Designing a minibinder against a B30.2/SPRY domain

The target was a B30.2/SPRY domain-containing protein from Clupeocephala, with this sequence: MYYLINCVLSSSDSCPLTLDPNTVNKNLLLSEENRVIEYNREELTYPDHPDRFEGFPQALCRERVCGRCYWEVEWSGWVGISVSYKSISRKVWGKECEFGCNDQSWSLYCSDSSCSFWHNNKQTKLPVVSSSSRIGVYVDHSAGTLSFYSVSDTMTLIHSVHTAFTQPLYAGFWASKFFTGLILT

The starting minibinder had this sequence: DEEEEREAFKQKLLEIFDKIMKALAKIFNALIKEAKENGEDPKKLEKLKKKVREFFFDLRLIFKQ

Folding the sequences together gives this model.
């Protein structure tokens, strides 16, 4: 267990990620050079954009997740920590647009009372993860691996999936009105 | 068993909510378009559209637990 985790994360697989302001839903406020996202009850003024999420309070990062990539987020409240194909629907008030609710995206949803993994509109319930720990995300695109970790003094696997990735992936985030903040680190 | 039946029922409800949300979005978009074409202020309709979207989004949150 420890050996396998170290092998997966032993290189410079760290991926600098920033949130793409053209994708951000109007209820989401970006700050700190597009590395912090928080829910805003009132809709913000953003120009119309074909890539902007309108159905759900979601955003994508600008950078492609290529090869082997690892990133960590600090989170609070109720958040979705996701990867998605860029082709995901943006405007529909339905499952085609929500991370994890379609075949375009995969998402870990966490709150102080629940944790679950979603893909293709199917839920896998998981043990609750403390918001005092960060969530680490690892992707090996060519191997078809997506893994989520709880990161504190130690690093603990939350969930792993193996599937063929047929398009470039992008990191994504879902927020709720019970969301206090997410920091992309 | 009972857990599988509960999850199947939950999934069916999510599908129903999905259809209702899409139908309501289409209705609001049509009403807002018509108001604009008639030279009417769509502000009340846009406000109601946002409230309905928020209601169904909150309802879906129950199923993410």

All structures and changes in binding described here were computed predictions, and none was measured in the lab.

With R53V introduced into the binder, predicted affinity for the target fell sharply. R53, on the second helix, had hydrogen-bonded to target N27, formed a salt bridge with target E43 and rested against target W93. Valine kept only the tryptophan contact, which suggested that this position needed arginine's reach and polar tip. The starting design remained the current lead.

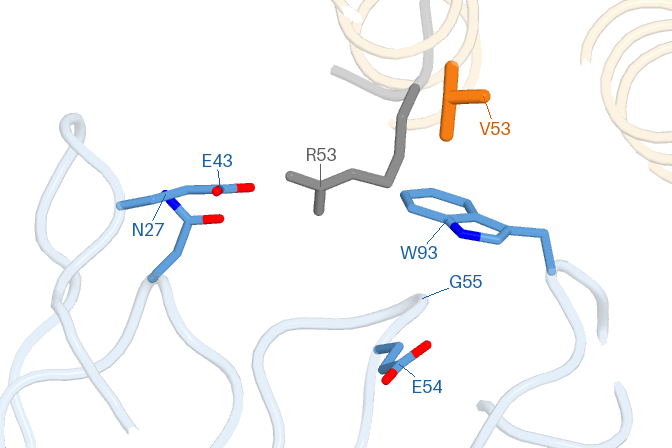
R53V is shown near target N27, E43 and W93, with the old side chain in gray, the new one in orange and target residues in blue. In every panel, a dashed line is a polar contact in that particular model; the text follows the consensus of the predictions, so the two can differ.

It seemed that R60E left predicted affinity about where it was. Farther along the second helix, R60 had lain against target F56 and paired with target E98. Glutamate gave up both contacts and put a negative charge beside E98. The contacts did not readily explain why this cost so little, and the substitution was not kept.

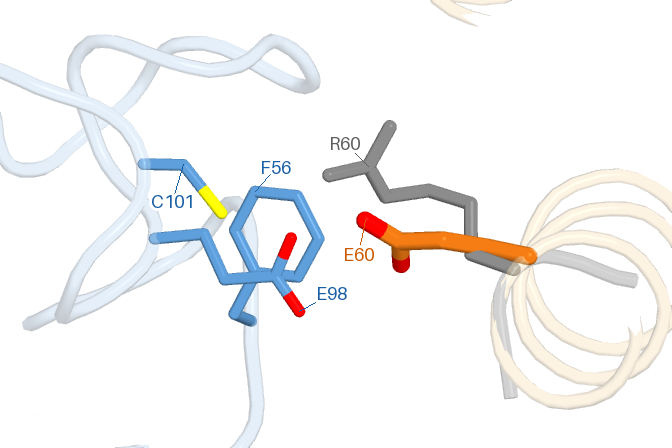
R60E is shown with target F56, E98 and C101.

Next came R60V, and the prediction was reduced binding. Valine lost the same contacts with target F56 and E98 and found no lasting replacement. Since glutamate had been tolerated, the missing salt bridge could hardly be the whole reason. Perhaps the site preferred a long polar side chain, or the helix was less comfortable with a beta-branched one.

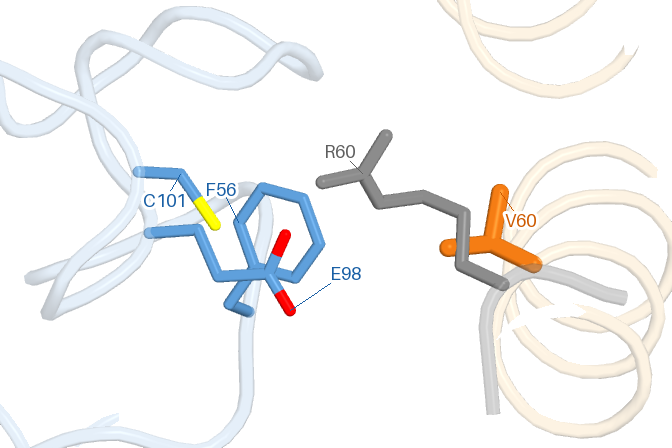
R60V is shown with target F56, E98 and C101.

Relative to the current lead, D58Q was predicted to disfavor complex formation. This second-helix aspartate had formed a salt bridge with target K177, whereas glutamine settled against target F179. Several contacts shifted elsewhere, but losing the charge pair was a plausible cause.

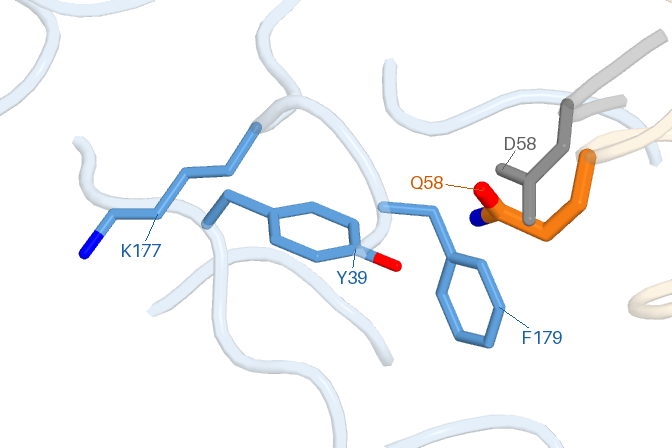
D58Q is shown with target Y39, K177 and F179.

The K22M variant's modelled affinity probably sank below that of the current lead. On the first helix, K22 had touched target V92 and paired with target E96. Methionine met only target G94, and nearby binder D18 lost its hydrogen bond to the backbone of target K95. A side chain of similar length apparently could not stand in for lysine without the charge.

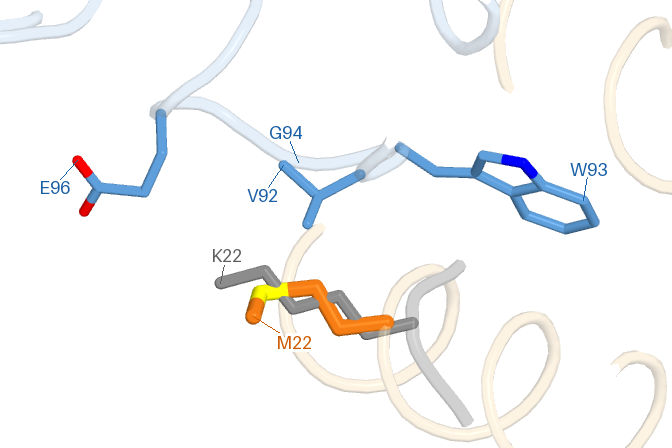
K22M is shown with target V92, G94 and E96.

With K49F/F57S/R60N/L61Y introduced along the second helix, predicted affinity dropped steeply. Beforehand, binder K49 had contacted target W93, and binder R60 had reached target F56 and E98. Binder F57 had sat among target F56, P57, W174 and S176, and binder L61 among target W78, W174 and F178. Afterward, the binder could not be placed reliably, so there were no new contacts to interpret. Disturbing so much packing against aromatic residues may have been responsible, but no single substitution could be blamed.

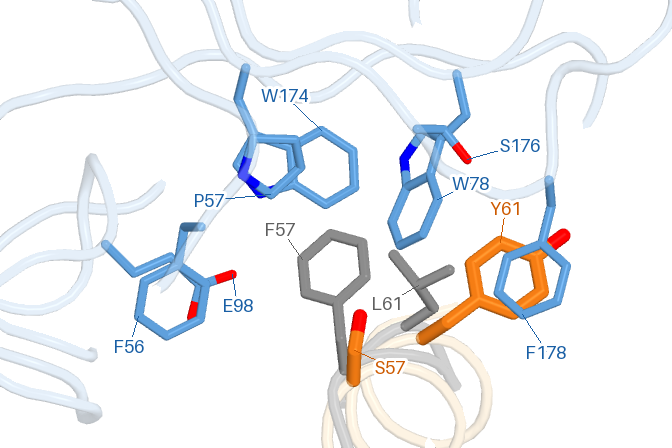
L61Y and F57S are shown with target F56, P57, W78, W174 and F178.

It appeared that A25Q left predicted affinity much higher. The first-helix alanine had simply touched target W93. Glutamine lay against both V92 and W93 of the target and hydrogen-bonded to the backbone of K91 and W93. A side-chain amide can both donate and accept hydrogen bonds, which likely suited this accessible stretch of loop backbone. This variant became the current lead.

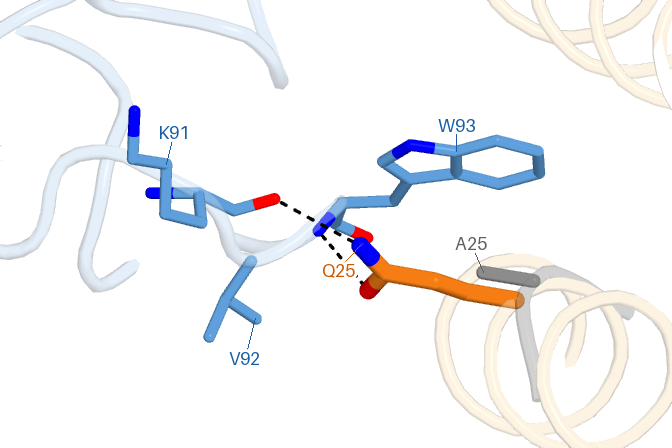
A25Q is shown with target K91, V92 and W93.

For K50N, the prediction was enhanced binding. K50, on the second helix, had already lost its salt bridge to target E43 when A25Q came in, and asparagine preserved the packing that remained. The visible change was at binder R53, which let go of its own salt bridge to E43, gained hydrogen bonding to target N27 and the backbone of target G55, and settled against G55. The shorter, neutral neighbor may have allowed arginine a better position. The current lead now carried A25Q/K50N.

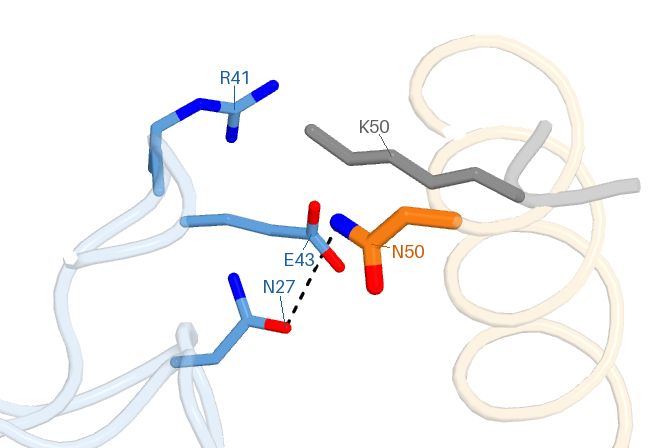
K50N is shown with target N27, R41 and E43.

Compared with that lead, E7Y/K22N/N50R/D58Y was predicted to strongly disfavor complex formation. Binder E7, K22 and D58 had formed salt bridges with target K125, E96 and K177, respectively, and all were lost. Y7 and N22 only grazed the target, while Y58 lay against target K177 and F178. R50 did pair with target E43, but binder R53 lost its hydrogen bond to target G55. The polar losses together probably outweighed the gains.

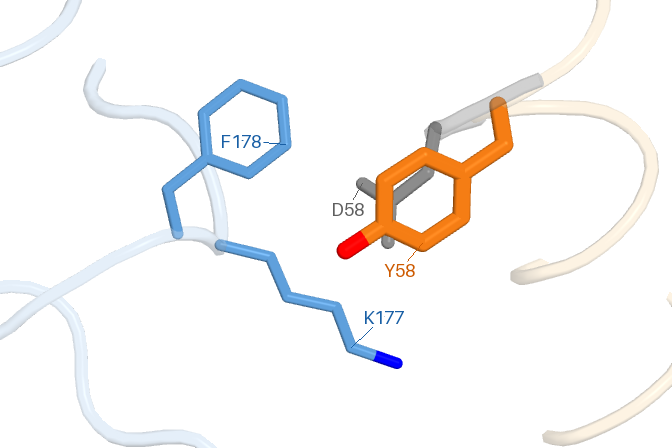
D58Y is shown with target K177 and F178.

The L61W variant's computed affinity probably fell below that of the current lead. On the second helix, leucine had packed against target W78 and W174. Tryptophan kept those partners and added target Y109, while binder K22 lost touch with target G94. The contacts gave no clear reason for the decline, though the large ring may have fitted poorly among the binder residues then surrounding it.

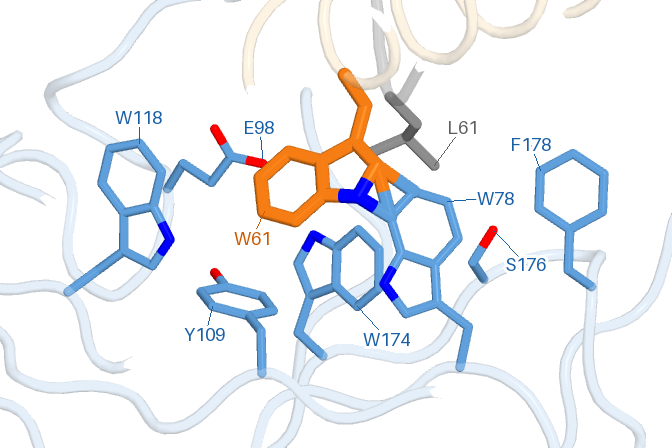
L61W is shown with target W78, Y109 and W174.

With D58F introduced, predicted affinity fell. Phenylalanine exchanged the salt bridge to target K177 for a nonpolar contact with target L182. As with glutamine earlier, new packing did not seem to repay the loss of the charge pair when this position changed alone.

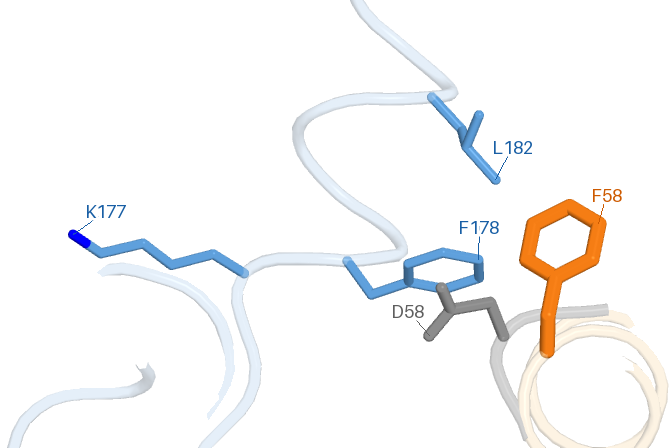
D58F is shown with target K177, F178 and L182.

It seemed that F57Y left modelled affinity lower. Tyrosine still lay against target F56 and P57, but it hydrogen-bonded to target W174 where phenylalanine had packed against it. Meanwhile, binder R53 lost its hydrogen bond to target G55, and binder E54 lost one to target N27. Making room for the hydroxyl may have displaced this part of the second helix.

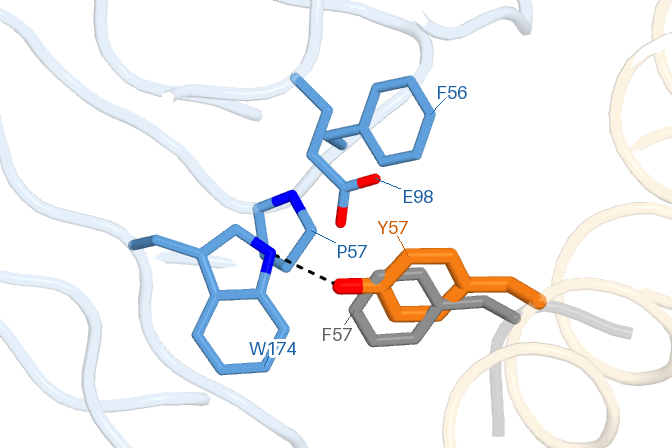
F57Y is shown with target F56, P57 and W174.

Then came Q11M, with essentially no predicted effect on binding. The first-helix glutamine had only brushed target N121, whereas methionine rested on both N121 and W118, and binder K10 regained a hydrogen bond to target Q123. The added contacts brought no clear advantage, so the current lead stayed as it was.

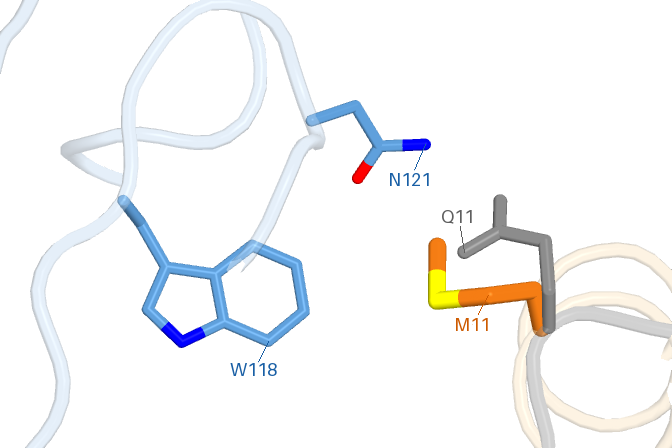
Q11M is shown with target W118 and N121.

Relative to the current lead, E3K/E7Q/E46D/K64R was predicted to leave complex formation about the same. Binder positions 3 and 46 had little or no contact with the target before or after, and Q7 gave up the salt bridge to target K125. At the end of the second helix, R64 preserved lysine's salt bridge to target E98, its packing on W118 and its backbone hydrogen bond to Q123, and also reached target Y109. Either basic residue seemed acceptable there, but these substitutions were not carried forward.

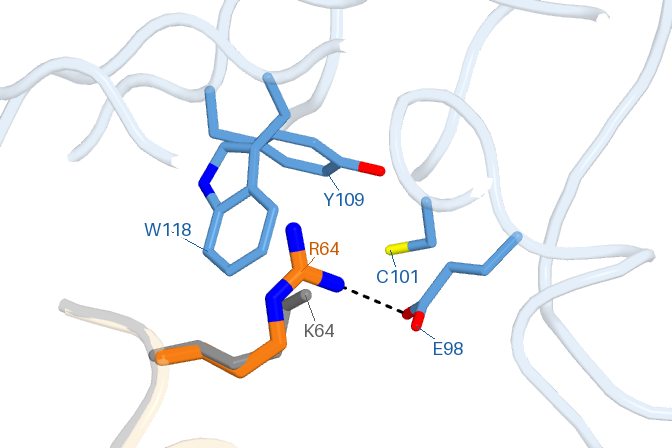
K64R is shown with target E98, Y109 and W118.

The Q11M/F57V/D58F/L61W variant's predicted affinity probably rose above that of the current lead. M11 again rested on target W118 and N121. V57 kept target F56 and P57 but no longer reached W174, and F58 lay against target W78 in place of aspartate's pairing with K177. W61 spread across target W78, Y109, S111 and W174. Elsewhere, binder M21 and R60 gained contact with target F56, and binder Q65 left target W78 to hydrogen-bond to S114.

On this same lead, Q11M alone had been neutral, while D58F and L61W had each lowered predicted binding. One reading was that the smaller valine made room for the larger rings nearby. F57V was never tried alone, however, so the credit belonged to the combination, and all four substitutions entered the current lead.

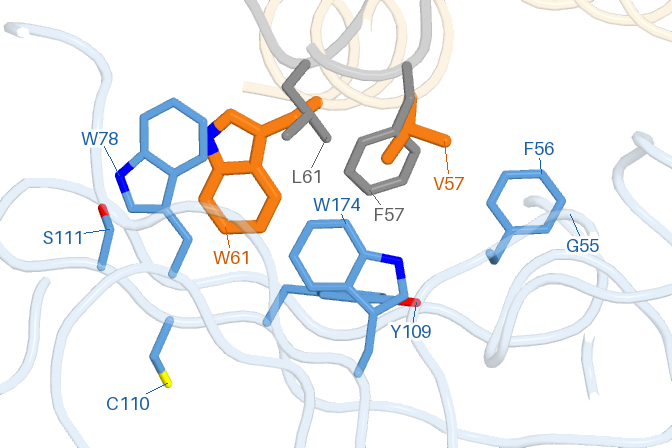
L61W and F57V are shown with target F56, W78, Y109, S111 and W174.

With D18Y/K22Y/Q25I/E54L introduced, computed affinity fell a long way. On the first helix, Y18 lost the hydrogen bond to the backbone of target K95, Y22 lost the salt bridge to target E96, and I25 lost the hydrogen bonds to the backbone of target K91 and W93. On the second helix, binder E54 had hydrogen-bonded to target N27 and Y39 and paired with K177, whereas leucine merely packed against target N27, Y39, R41 and L182. Every new side chain still touched the target, which suggested that packing could not replace this set of polar interactions.

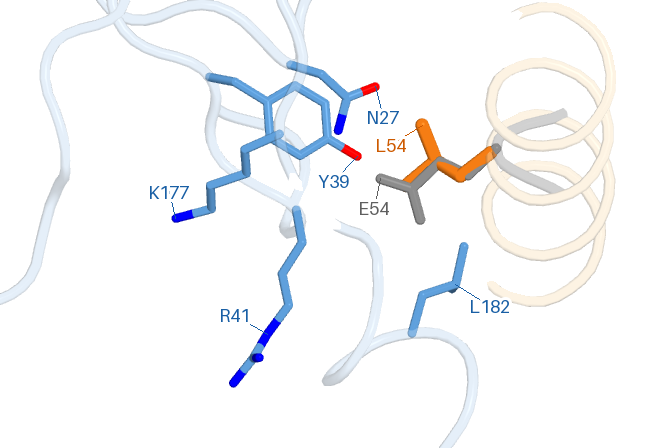
Binder E54L is shown with target N27, Y39, R41, K177 and L182.

It appeared that E7A/L24A/E40L/N50Q left predicted affinity much lower. A7 lost the salt bridge to target K125, although an earlier variant had tolerated that loss. Q50 still touched target E43 but lacked the hydrogen bond to target N27 that N50 made in the current lead. Binder position 24 only skimmed target W93 with either side chain, and position 40, in the binder's loop, had no lasting contact. These modest changes did not fully explain so large a drop, and L24A or E40L might also have affected the binder's own fold.

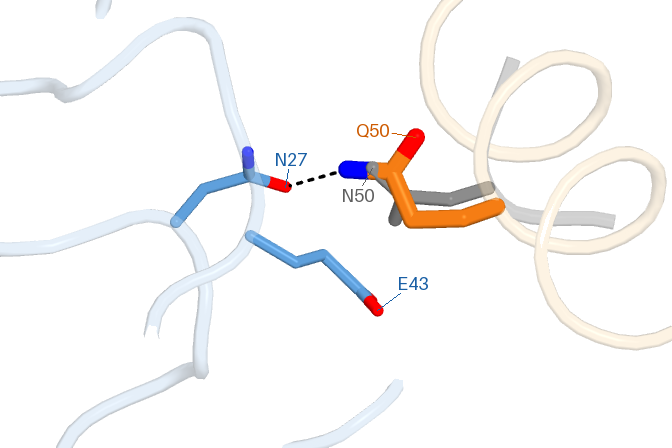
N50Q is shown with target N27 and E43.

For R53L, the prediction was reduced binding. Leucine retained the packing against target G55 and W93 but could not make arginine's hydrogen bonds to N27 and the G55 backbone. The salt bridge between binder E7 and target K125 also disappeared. As with valine, a nonpolar side chain seemed to do only part of arginine's job.

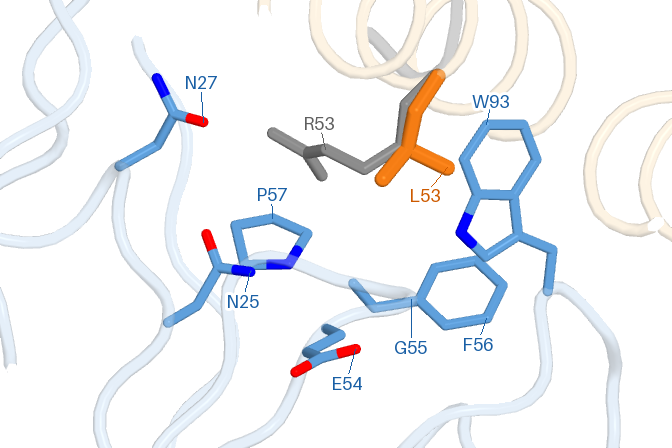
R53L is shown with target N27, G55 and W93.

The best design overall therefore carried Q11M/A25Q/K50N/F57V/D58F/L61W. It had a confidently modelled interface and was predicted to bind far better than the starting design.

Its sequence was: DEEEEREAFKMKLLEIFDKIMKALQKIFNALIKEAKENGEDPKKLEKLKNKVREFFVFLRWIFKQ

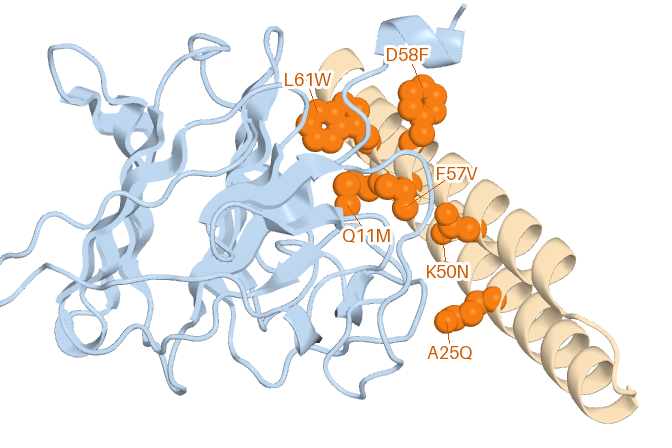
The whole final complex is shown with the target in pale blue, the binder in pale orange and the side chains that differ from the start as orange spheres.

Taken together, the predictions favored a binder that met the target's loops with polar side chains and its aromatic surface with well-fitted nonpolar ones. On the first helix, that meant glutamine at position 25 to bond with the backbone of target K91 and W93, the largest gain from a single substitution, and lysine at 22 to pair with target E96. On the second helix, it meant asparagine at 50 and arginine at 53, near target N27 and G55. Binder D18 and E54 also made hydrogen bonds that looked worth keeping, though neither was changed alone.

Against target F56, P57, W78, Y109 and W174, the predictions favored binder V57, F58 and W61 as a set, in a design that also carried M11. There was more latitude at binder position 60, which accepted arginine or glutamate but not valine, and apparently at 64, where lysine or arginine reached target E98. The changes to avoid were nonpolar replacements at 22 and 53, wholesale exchange of polar contacts for packing, and larger rings at 57, 58 or 61 introduced without adjusting their neighbors.